Shaping a nanobody against glucose-inhibited division protein B

A tryptophan in one of the target's strands, with a phenylalanine and a histidine in a neighbouring loop, gives this site an aromatic patch. The target is glucose-inhibited division protein B from Thioalkalivibrio, possibly a single domain of it, and the binder is a nanobody. All structures and outcomes here are computational predictions, untested by experiment.

Target sequence: MQLGEKIVLKGINAVWLGLAMTALLVACGGERVSPVTLEQLAASAPAFNGELVETEGVVNRFDDPEHYWLEDDAINRVAVKPGSAVRDHLGENLRVVGRFSYHPEEGRRIEIDAAATAALRASP

Starting nanobody: EVQLVESGGGVVQPGGSLRLSCVASRIGYILYEVAWYRQTPGNQRDWLATIDRGSNTEYADSVKGRFTVSRDNAKNTVYLQMNSLRPEDTALYYCRDLLPDYWGQGTLVTVSS

Modelled complex:
């Protein structure tokens, strides 16, 4: 007969510790940058409202009026501004850093931090 | 190139109910995150309700408890169920897909005279 008390906790703790340590290694200028997916922003937008995030997706544009968004292959979307930060990357998968906001009237939006985004792209 | 199309507007008496529908003009376009607005003459559009792709909903205080937004993804349709209608609900009602920001042309709801 085996003692059951030593089996239950190993797998779960290791997975969560790994994720937490990875997230803590992404920091910029004294403000924490949260690396997130578009799926996370779609599922849990209120949790990230007002945070500085790092995310990625394919750059899309609409012309009337002109505006841009990032999209993943599951059609999770976040609007991005200013358009000048992404215009040259239309159709490309782009990593960005910016301030995330969510309102039910306005949806999901990132105000891109151009300097932080440029620094991210220069990083190996 | 894509417009949303509202339907189901009409004349109803106070206390009545009406269901509005919102669809896309282009076959194959999938509604993303849809919000309902209304506008009376001389005023800005007022936000009423939003439903996301996962069917999570938010409501303006002015309609909470009376209006319900819902979606049927198999039909690619979003609905606004309006109950306990009042004369002040008389307005032009619009749906909007928040990204890439497509609007409908509106459907008129008139609550009795």
């Amino acid at each position: 007969m085996q003692l059951g008390e030593k089996i239950v906790l190993k797998g779960i703790n290791a997975v969560w510790l790994g994720l937490a340590m990875t997230a803590l290694l992404v920091a910029c200028g004294g403000e924490r940058v949260s690396p997130v997916t578009l799926e996370q922003l779609a599922a849990s937008a209120p949790a990230f409202n007002g945070e500085l995030v790092e995310t990625e997706g394919v750059v899309n544009r609409f012309d009337d009026p002109e505006h841009y968004w990032l999209e993943d292959d599951a059609i999770n979307r976040v609007a991005v501004k200013p358009g000048s930060a992404v215009r040259d990357h239309l159709g490309e998968n782009l990593r960005v850093v910016g301030r995330f906001s969510y309102h039910p009237e306005e949806g999901r939006r990132i105000e891109i931090d151009a300097a932080a985004t440029a620094a991210l792209r220069a990083s190996p | 190139e894509v417009q949303l199309v509202e339907s189901g507007g009409g004349v109803v008496q106070p206390g009545g109910s009406l269901r509005l529908s919102c669809v896309a003009s282009r076959i194959g376009y999938i509604l993303y995150e849809v919000a309902w607005y209304r506008q009376t003459p001389g005023n800005q559009r007022d936000w009423l309700a939003t439903i996301d792709r996962g069917s999570n909903t938010e409501y303006a205080d002015s309609v909470k408890g009376r209006f319900t937004v819902s979606r049927d993804n198999a039909k690619n349709t979003v609905y606004l169920q309006m109950n306990s209608l009042r004369p002040e609900d008389t307005a032009l009602y619009y749906c909007r897909d928040l990204l890439p920001d497509y609007w409908g042309q509106g459907t008129l709801v008139t609550v009795s005279s």

Numbering runs sequentially along each chain and follows no antibody scheme. The tryptophan is target W69, and its neighbours are F62 and H67. The nanobody's CDR3 covers this patch, while CDR1, CDR2 and several framework residues reach target R77, R108 and the P104–E105 loop. Each design makes swaps in the nanobody and is compared with the incumbent, the best sequence so far.

L99Y+D101G is predicted to weaken binding greatly. In CDR3, L99 nestles among target W69, R77, V78 and A79, and D101 rests against H67. The variant cannot be placed reliably on the target. Tyrosine may be too bulky for the leucine's recess, and glycine may loosen the loop, but the two effects cannot be separated.

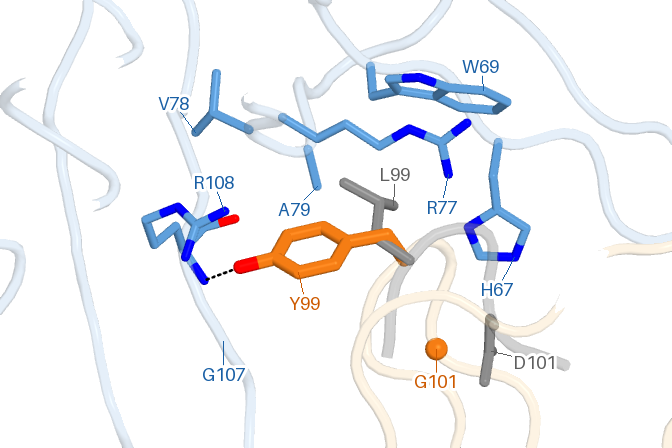
L99Y+D101G near target H67, W69, R77, V78 and A79, with old side chains in gray, new ones in orange and target residues in blue. Here and below, any dashes link polar atoms that lie close in one sampled model; the text goes by what most predictions agree on, which may be fewer bonds.

G54N leaves predicted binding essentially unchanged. Neither residue makes a lasting contact from this CDR2 position, which apparently has room for a small polar side chain. The starting sequence remains the incumbent.

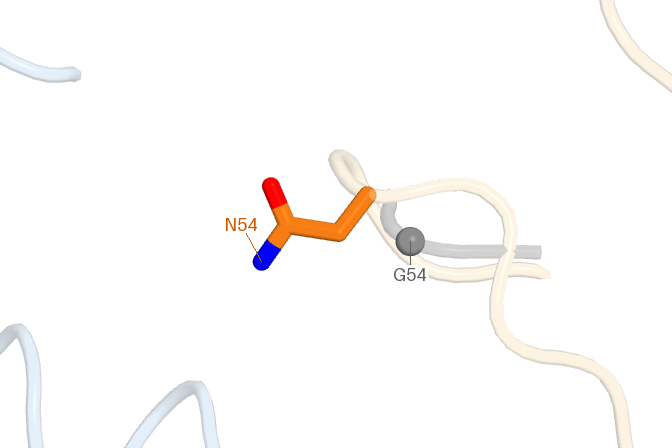
G54N, with no target residue close enough to be drawn.

E58Y+P100T is predicted to strengthen binding greatly and becomes the incumbent. In CDR2, E58 touches target P104, whereas tyrosine lies against both P104 and target Y102, ring surfaces that plausibly suit an aromatic partner better than a carboxylate. In CDR3, threonine gives up the proline's contacts with target F62 and W69 but keeps the backbone hydrogen bond to H67. Elsewhere, binder E33 gains a hydrogen bond to target Y102, L98 reaches target E106 and G107, and L99 loses target V78. The credit belongs to the pair.

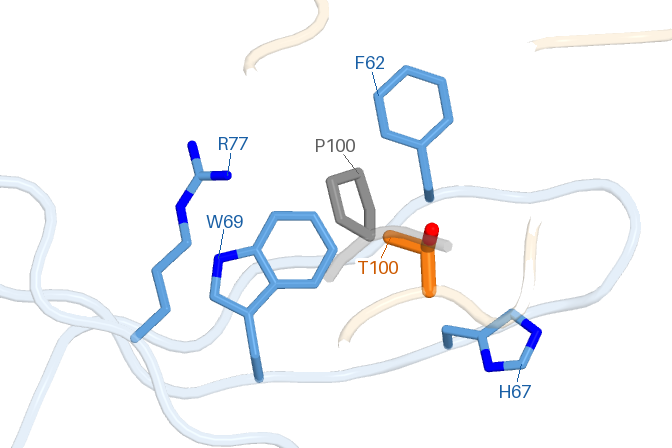
P100T beside target F62, H67, W69 and R77.

Y32K, on its own, is predicted to weaken binding sharply. The CDR1 tyrosine lies along target R77 and hydrogen bonds to its backbone; with lysine, no dependable arrangement of the complex emerges. Losing the flat ring is a likely cause, and a positive charge near an arginine may add to the cost.

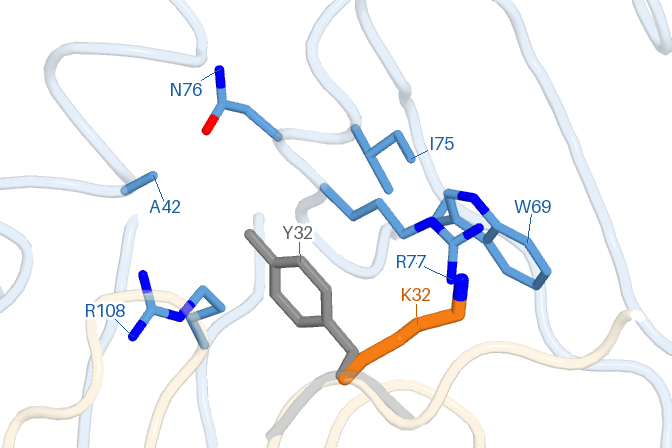
Y32K laid onto the earlier design's pose, near target I75, N76, R77 and R108.

Y58E+T100F is predicted to weaken binding. Restoring glutamate keeps the contact with target P104 but forfeits target Y102. Phenylalanine spreads across target F62, H67 and W69, yet the backbone hydrogen bond to H67 disappears, as do the binder's E33 bond to target Y102 and its D52 salt bridge to R108. Added aromatic contact does not appear to repay these losses.

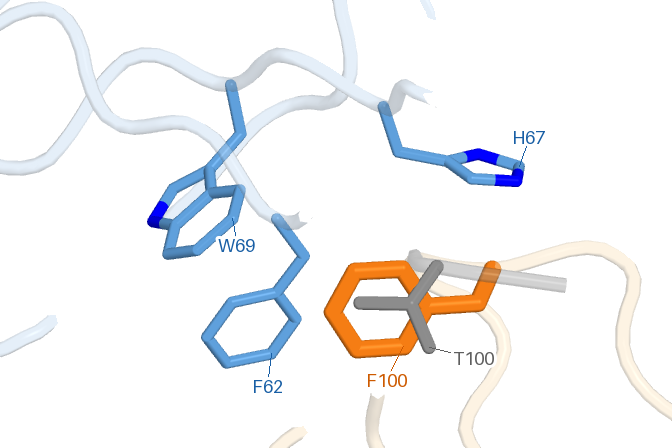
T100F beside target F62, H67 and W69.

For Y29F+Y32R, the prediction is much weaker binding. Both tyrosines belong to CDR1, Y29 touching target F62 and Y32 meeting R77, and the variant finds no convincing fit. Y29F removes only a hydroxyl, so the second swap is the likelier cause, in keeping with the lysine result.

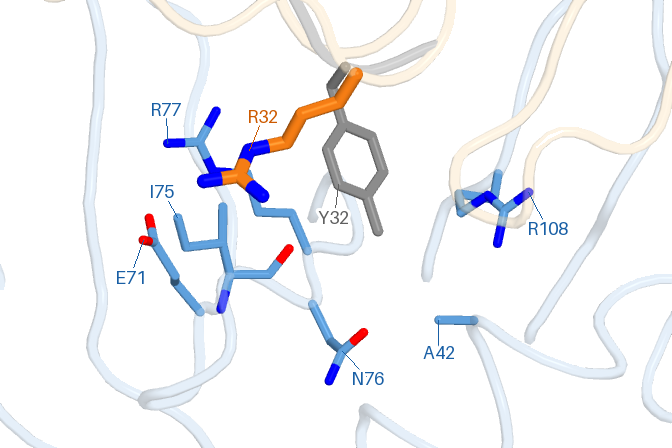
Y32R laid onto the earlier design's pose, near target I75, N76, R77 and R108.

Y29V+D101N is also predicted to weaken binding substantially. Valine loses the tyrosine's contact with target F62, and asparagine only grazes P65 and H67, where aspartate sat against the histidine. Binder Y102 also lets go of target D63 and D64. A shorter side chain and a lost charge may together loosen this edge of the interface.

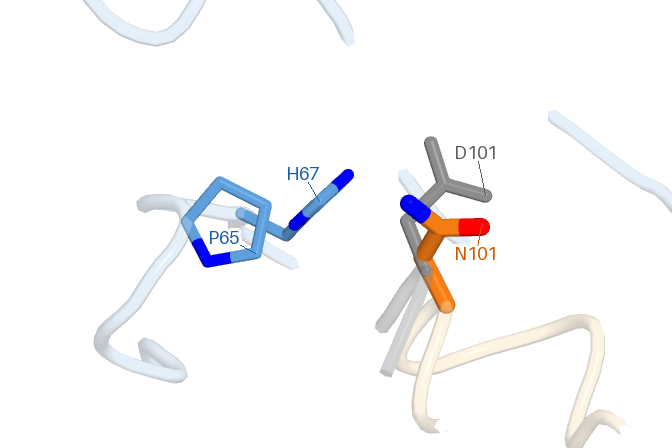
D101N near target P65 and H67.

With N56S+T100L, binding is predicted to weaken considerably. Position 56 in CDR2 has no stable contact before or after. Leucine touches target F62 but lacks the backbone hydrogen bond to H67, and binder D52 again loses its salt bridge to R108. As with phenylalanine, a hydrophobic side chain at 100 may shift the loop out of register.

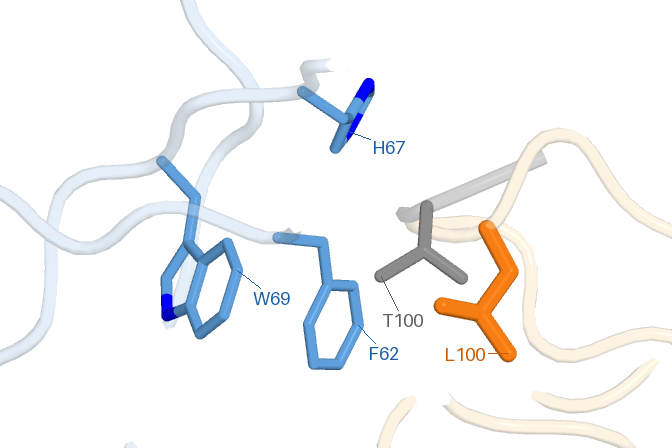
T100L beside target F62, H67 and W69.

Y32T+T100N is predicted to weaken binding severely. The swaps alter the residues that hydrogen bond to target R77 and H67, and the nanobody's placement becomes uncertain. Threonine has neither the ring nor the reach of tyrosine, which could be explanation enough, so little is learned about asparagine at 100.

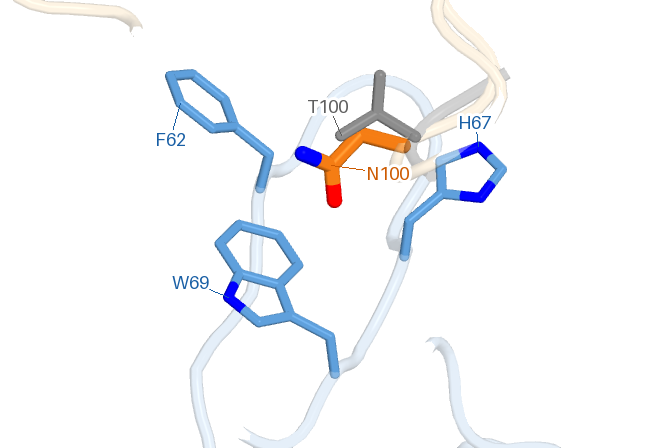
T100N laid onto the earlier design's pose, near target F62, H67 and W69.

Y102D makes no appreciable difference to predicted binding, and the incumbent stands. The binder's Y102, at the end of CDR3, touches target F62, D64 and P65 and hydrogen bonds to the backbone of D63. Aspartate keeps none of this, which suggests that these contacts contribute little.

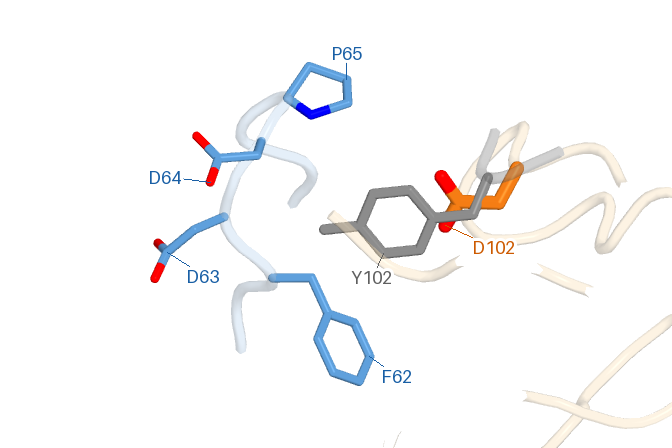
Binder Y102D near target F62, D63, D64 and P65.

R96Q is predicted to weaken binding by a wide margin. At the base of CDR3, arginine and glutamine alike only brush target E105, although the arginine bonds to its backbone in the starting complex. The contacts do not explain so large an effect. The positive charge may complement E105, or the arginine may support the loop's shape.

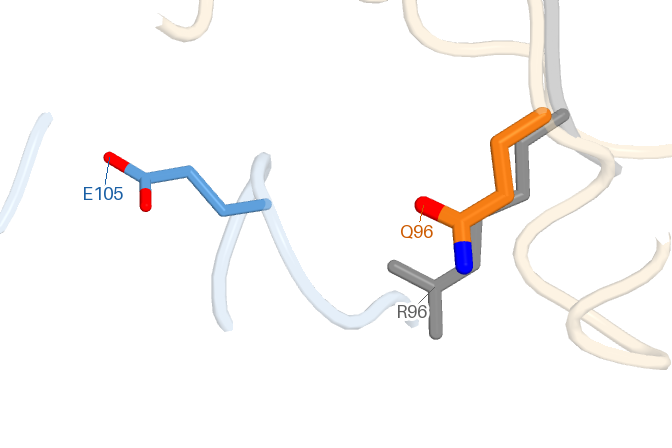
R96Q near target E105.

A large weakening of binding is predicted for Y58E+D101T. Threonine still rests on target H67, but glutamate again touches P104 without reaching target Y102, and binder E33 again loses its hydrogen bond to that tyrosine. The repetition supports a role for Y58, though removing the charge at 101 may also matter.

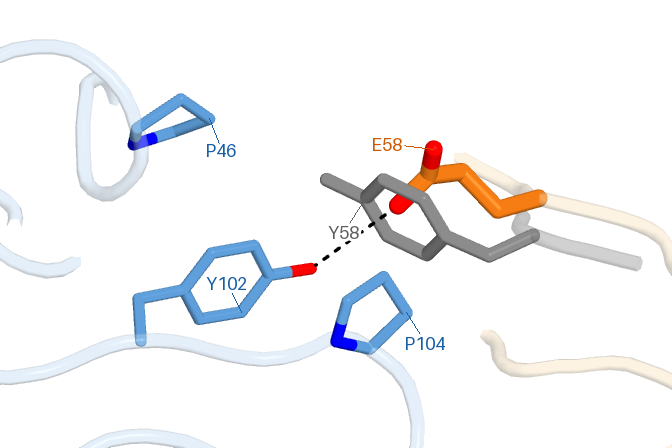
Y58E near target P46, Y102 and P104.

Y32I+Y58W is predicted to weaken binding drastically. It replaces the tyrosines facing target R77 and the Y102–P104 surface, and the modelled complex is too uncertain to interpret. Isoleucine cannot reproduce a tyrosine's side-chain hydrogen bonding, and every other swap at 32 has accompanied a similar loss, so tryptophan at 58 cannot be judged separately.

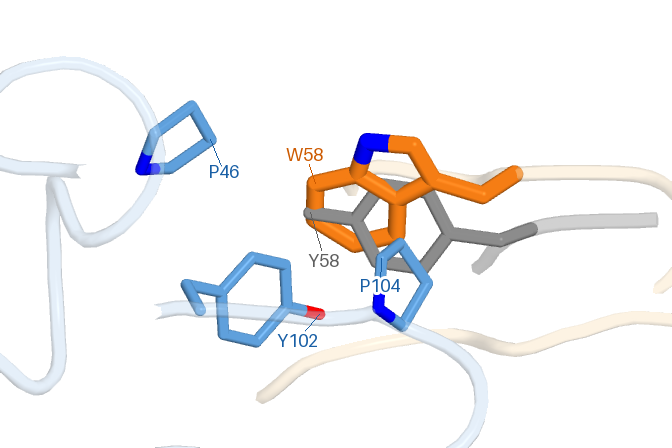
Y58W near target P46, Y102 and P104.

E33I+Y102L is predicted to make binding far weaker, with no well-defined complex. E33 in CDR1 forms a salt bridge with target R108 and a hydrogen bond with target Y102, and isoleucine can supply neither. Because the binder's own Y102 could give up its contacts with the F62–P65 loop earlier, the lost acid is the more probable cause.

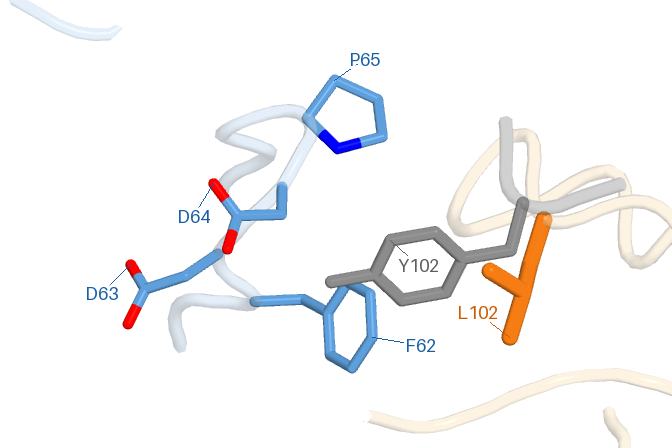
Binder Y102L near target F62, D63, D64 and P65.

R53W is predicted to strengthen binding and is carried into the new incumbent. The CDR2 arginine only skims target I75, whereas tryptophan settles against it, a broad ring presumably suiting this hydrophobic side chain better than a charged one. Binder Y58 takes over from E33 in hydrogen bonding to target Y102, and T100 gains contact with target W69, while binder T50 and Y102 lose some contact.

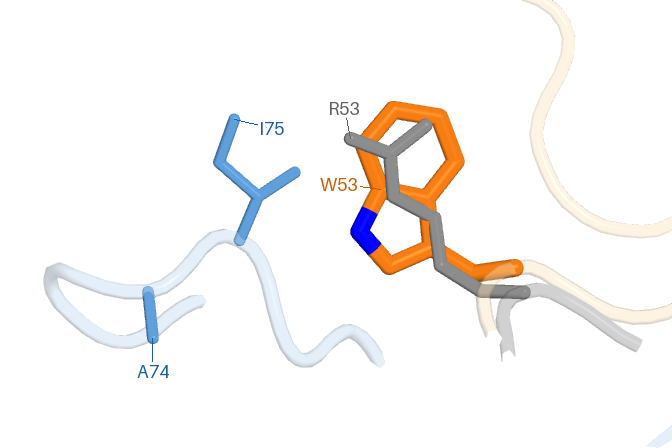
R53W beside target A74 and I75.

G54N+N56S is predicted neither to strengthen nor to weaken binding, and is not retained. Asparagine just reaches target A42, which glycine does not, and position 56 stays free of lasting contacts. A salt bridge appears between binder D101 and target K81, without evident net benefit.

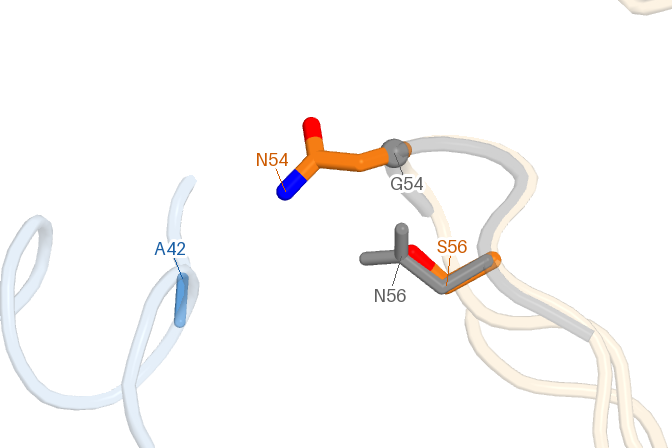
G54N+N56S near target A42.

Under E33D+N56S, predicted binding stays about level, so the incumbent holds. Aspartate preserves the salt bridge to target R108, and serine again remains clear of the target. Other contacts shift, with binder I30 reaching target I75 and binder R26 losing its salt bridge to D63. Set beside the isoleucine variant, this suggests that charge matters more than length at 33.

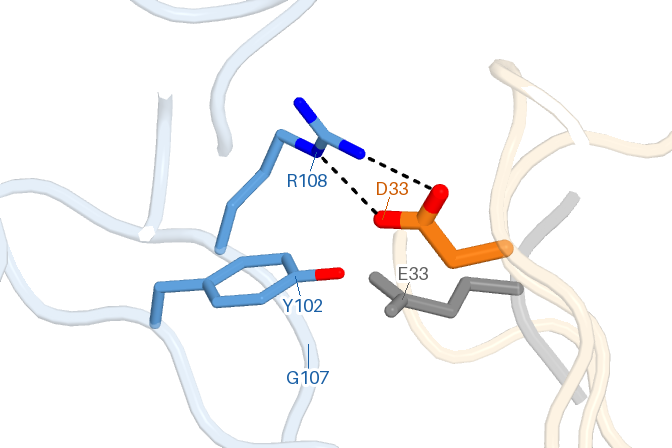
E33D near target Y102, G107 and R108.

The best design overall carries R53W+E58Y+P100T. It is predicted to bind much more strongly than the starting nanobody, although confidence in its modelled interface is only moderate.

Final nanobody: EVQLVESGGGVVQPGGSLRLSCVASRIGYILYEVAWYRQTPGNQRDWLATIDWGSNTYYADSVKGRFTVSRDNAKNTVYLQMNSLRPEDTALYYCRDLLTDYWGQGTLVTVSS

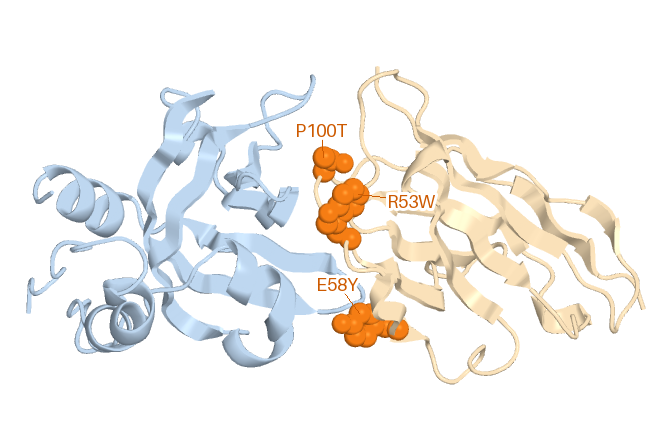
The whole final complex, with the target in pale blue, the binder in pale orange and the side chains that differ from the start as orange spheres.

For this target, the predictions favor aromatic side chains at well-separated points: tyrosine at binder position 32 against target R77, tryptophan at 53 against I75, and tyrosine at 58 against target Y102 and P104. Target R108 is best met by an acid at 33, either glutamate or aspartate, with the untested D52 as a second partner. In CDR3 they favor arginine at 96 near target E105 and threonine at 100, whose backbone bonds to H67. Leucine at 99, in the recess by target W69, and aspartate at 101 are worth keeping, although they, like positions 58 and 100, were changed only in paired swaps.

The predictions argue against replacing binder Y32 or R96, removing the acid at 33, or putting leucine or phenylalanine at 100 in pursuit of more hydrophobic contact. Binder positions 54, 56 and 102 appear more forgiving, accepting small polar or, at 102, acidic side chains with little predicted effect on binding.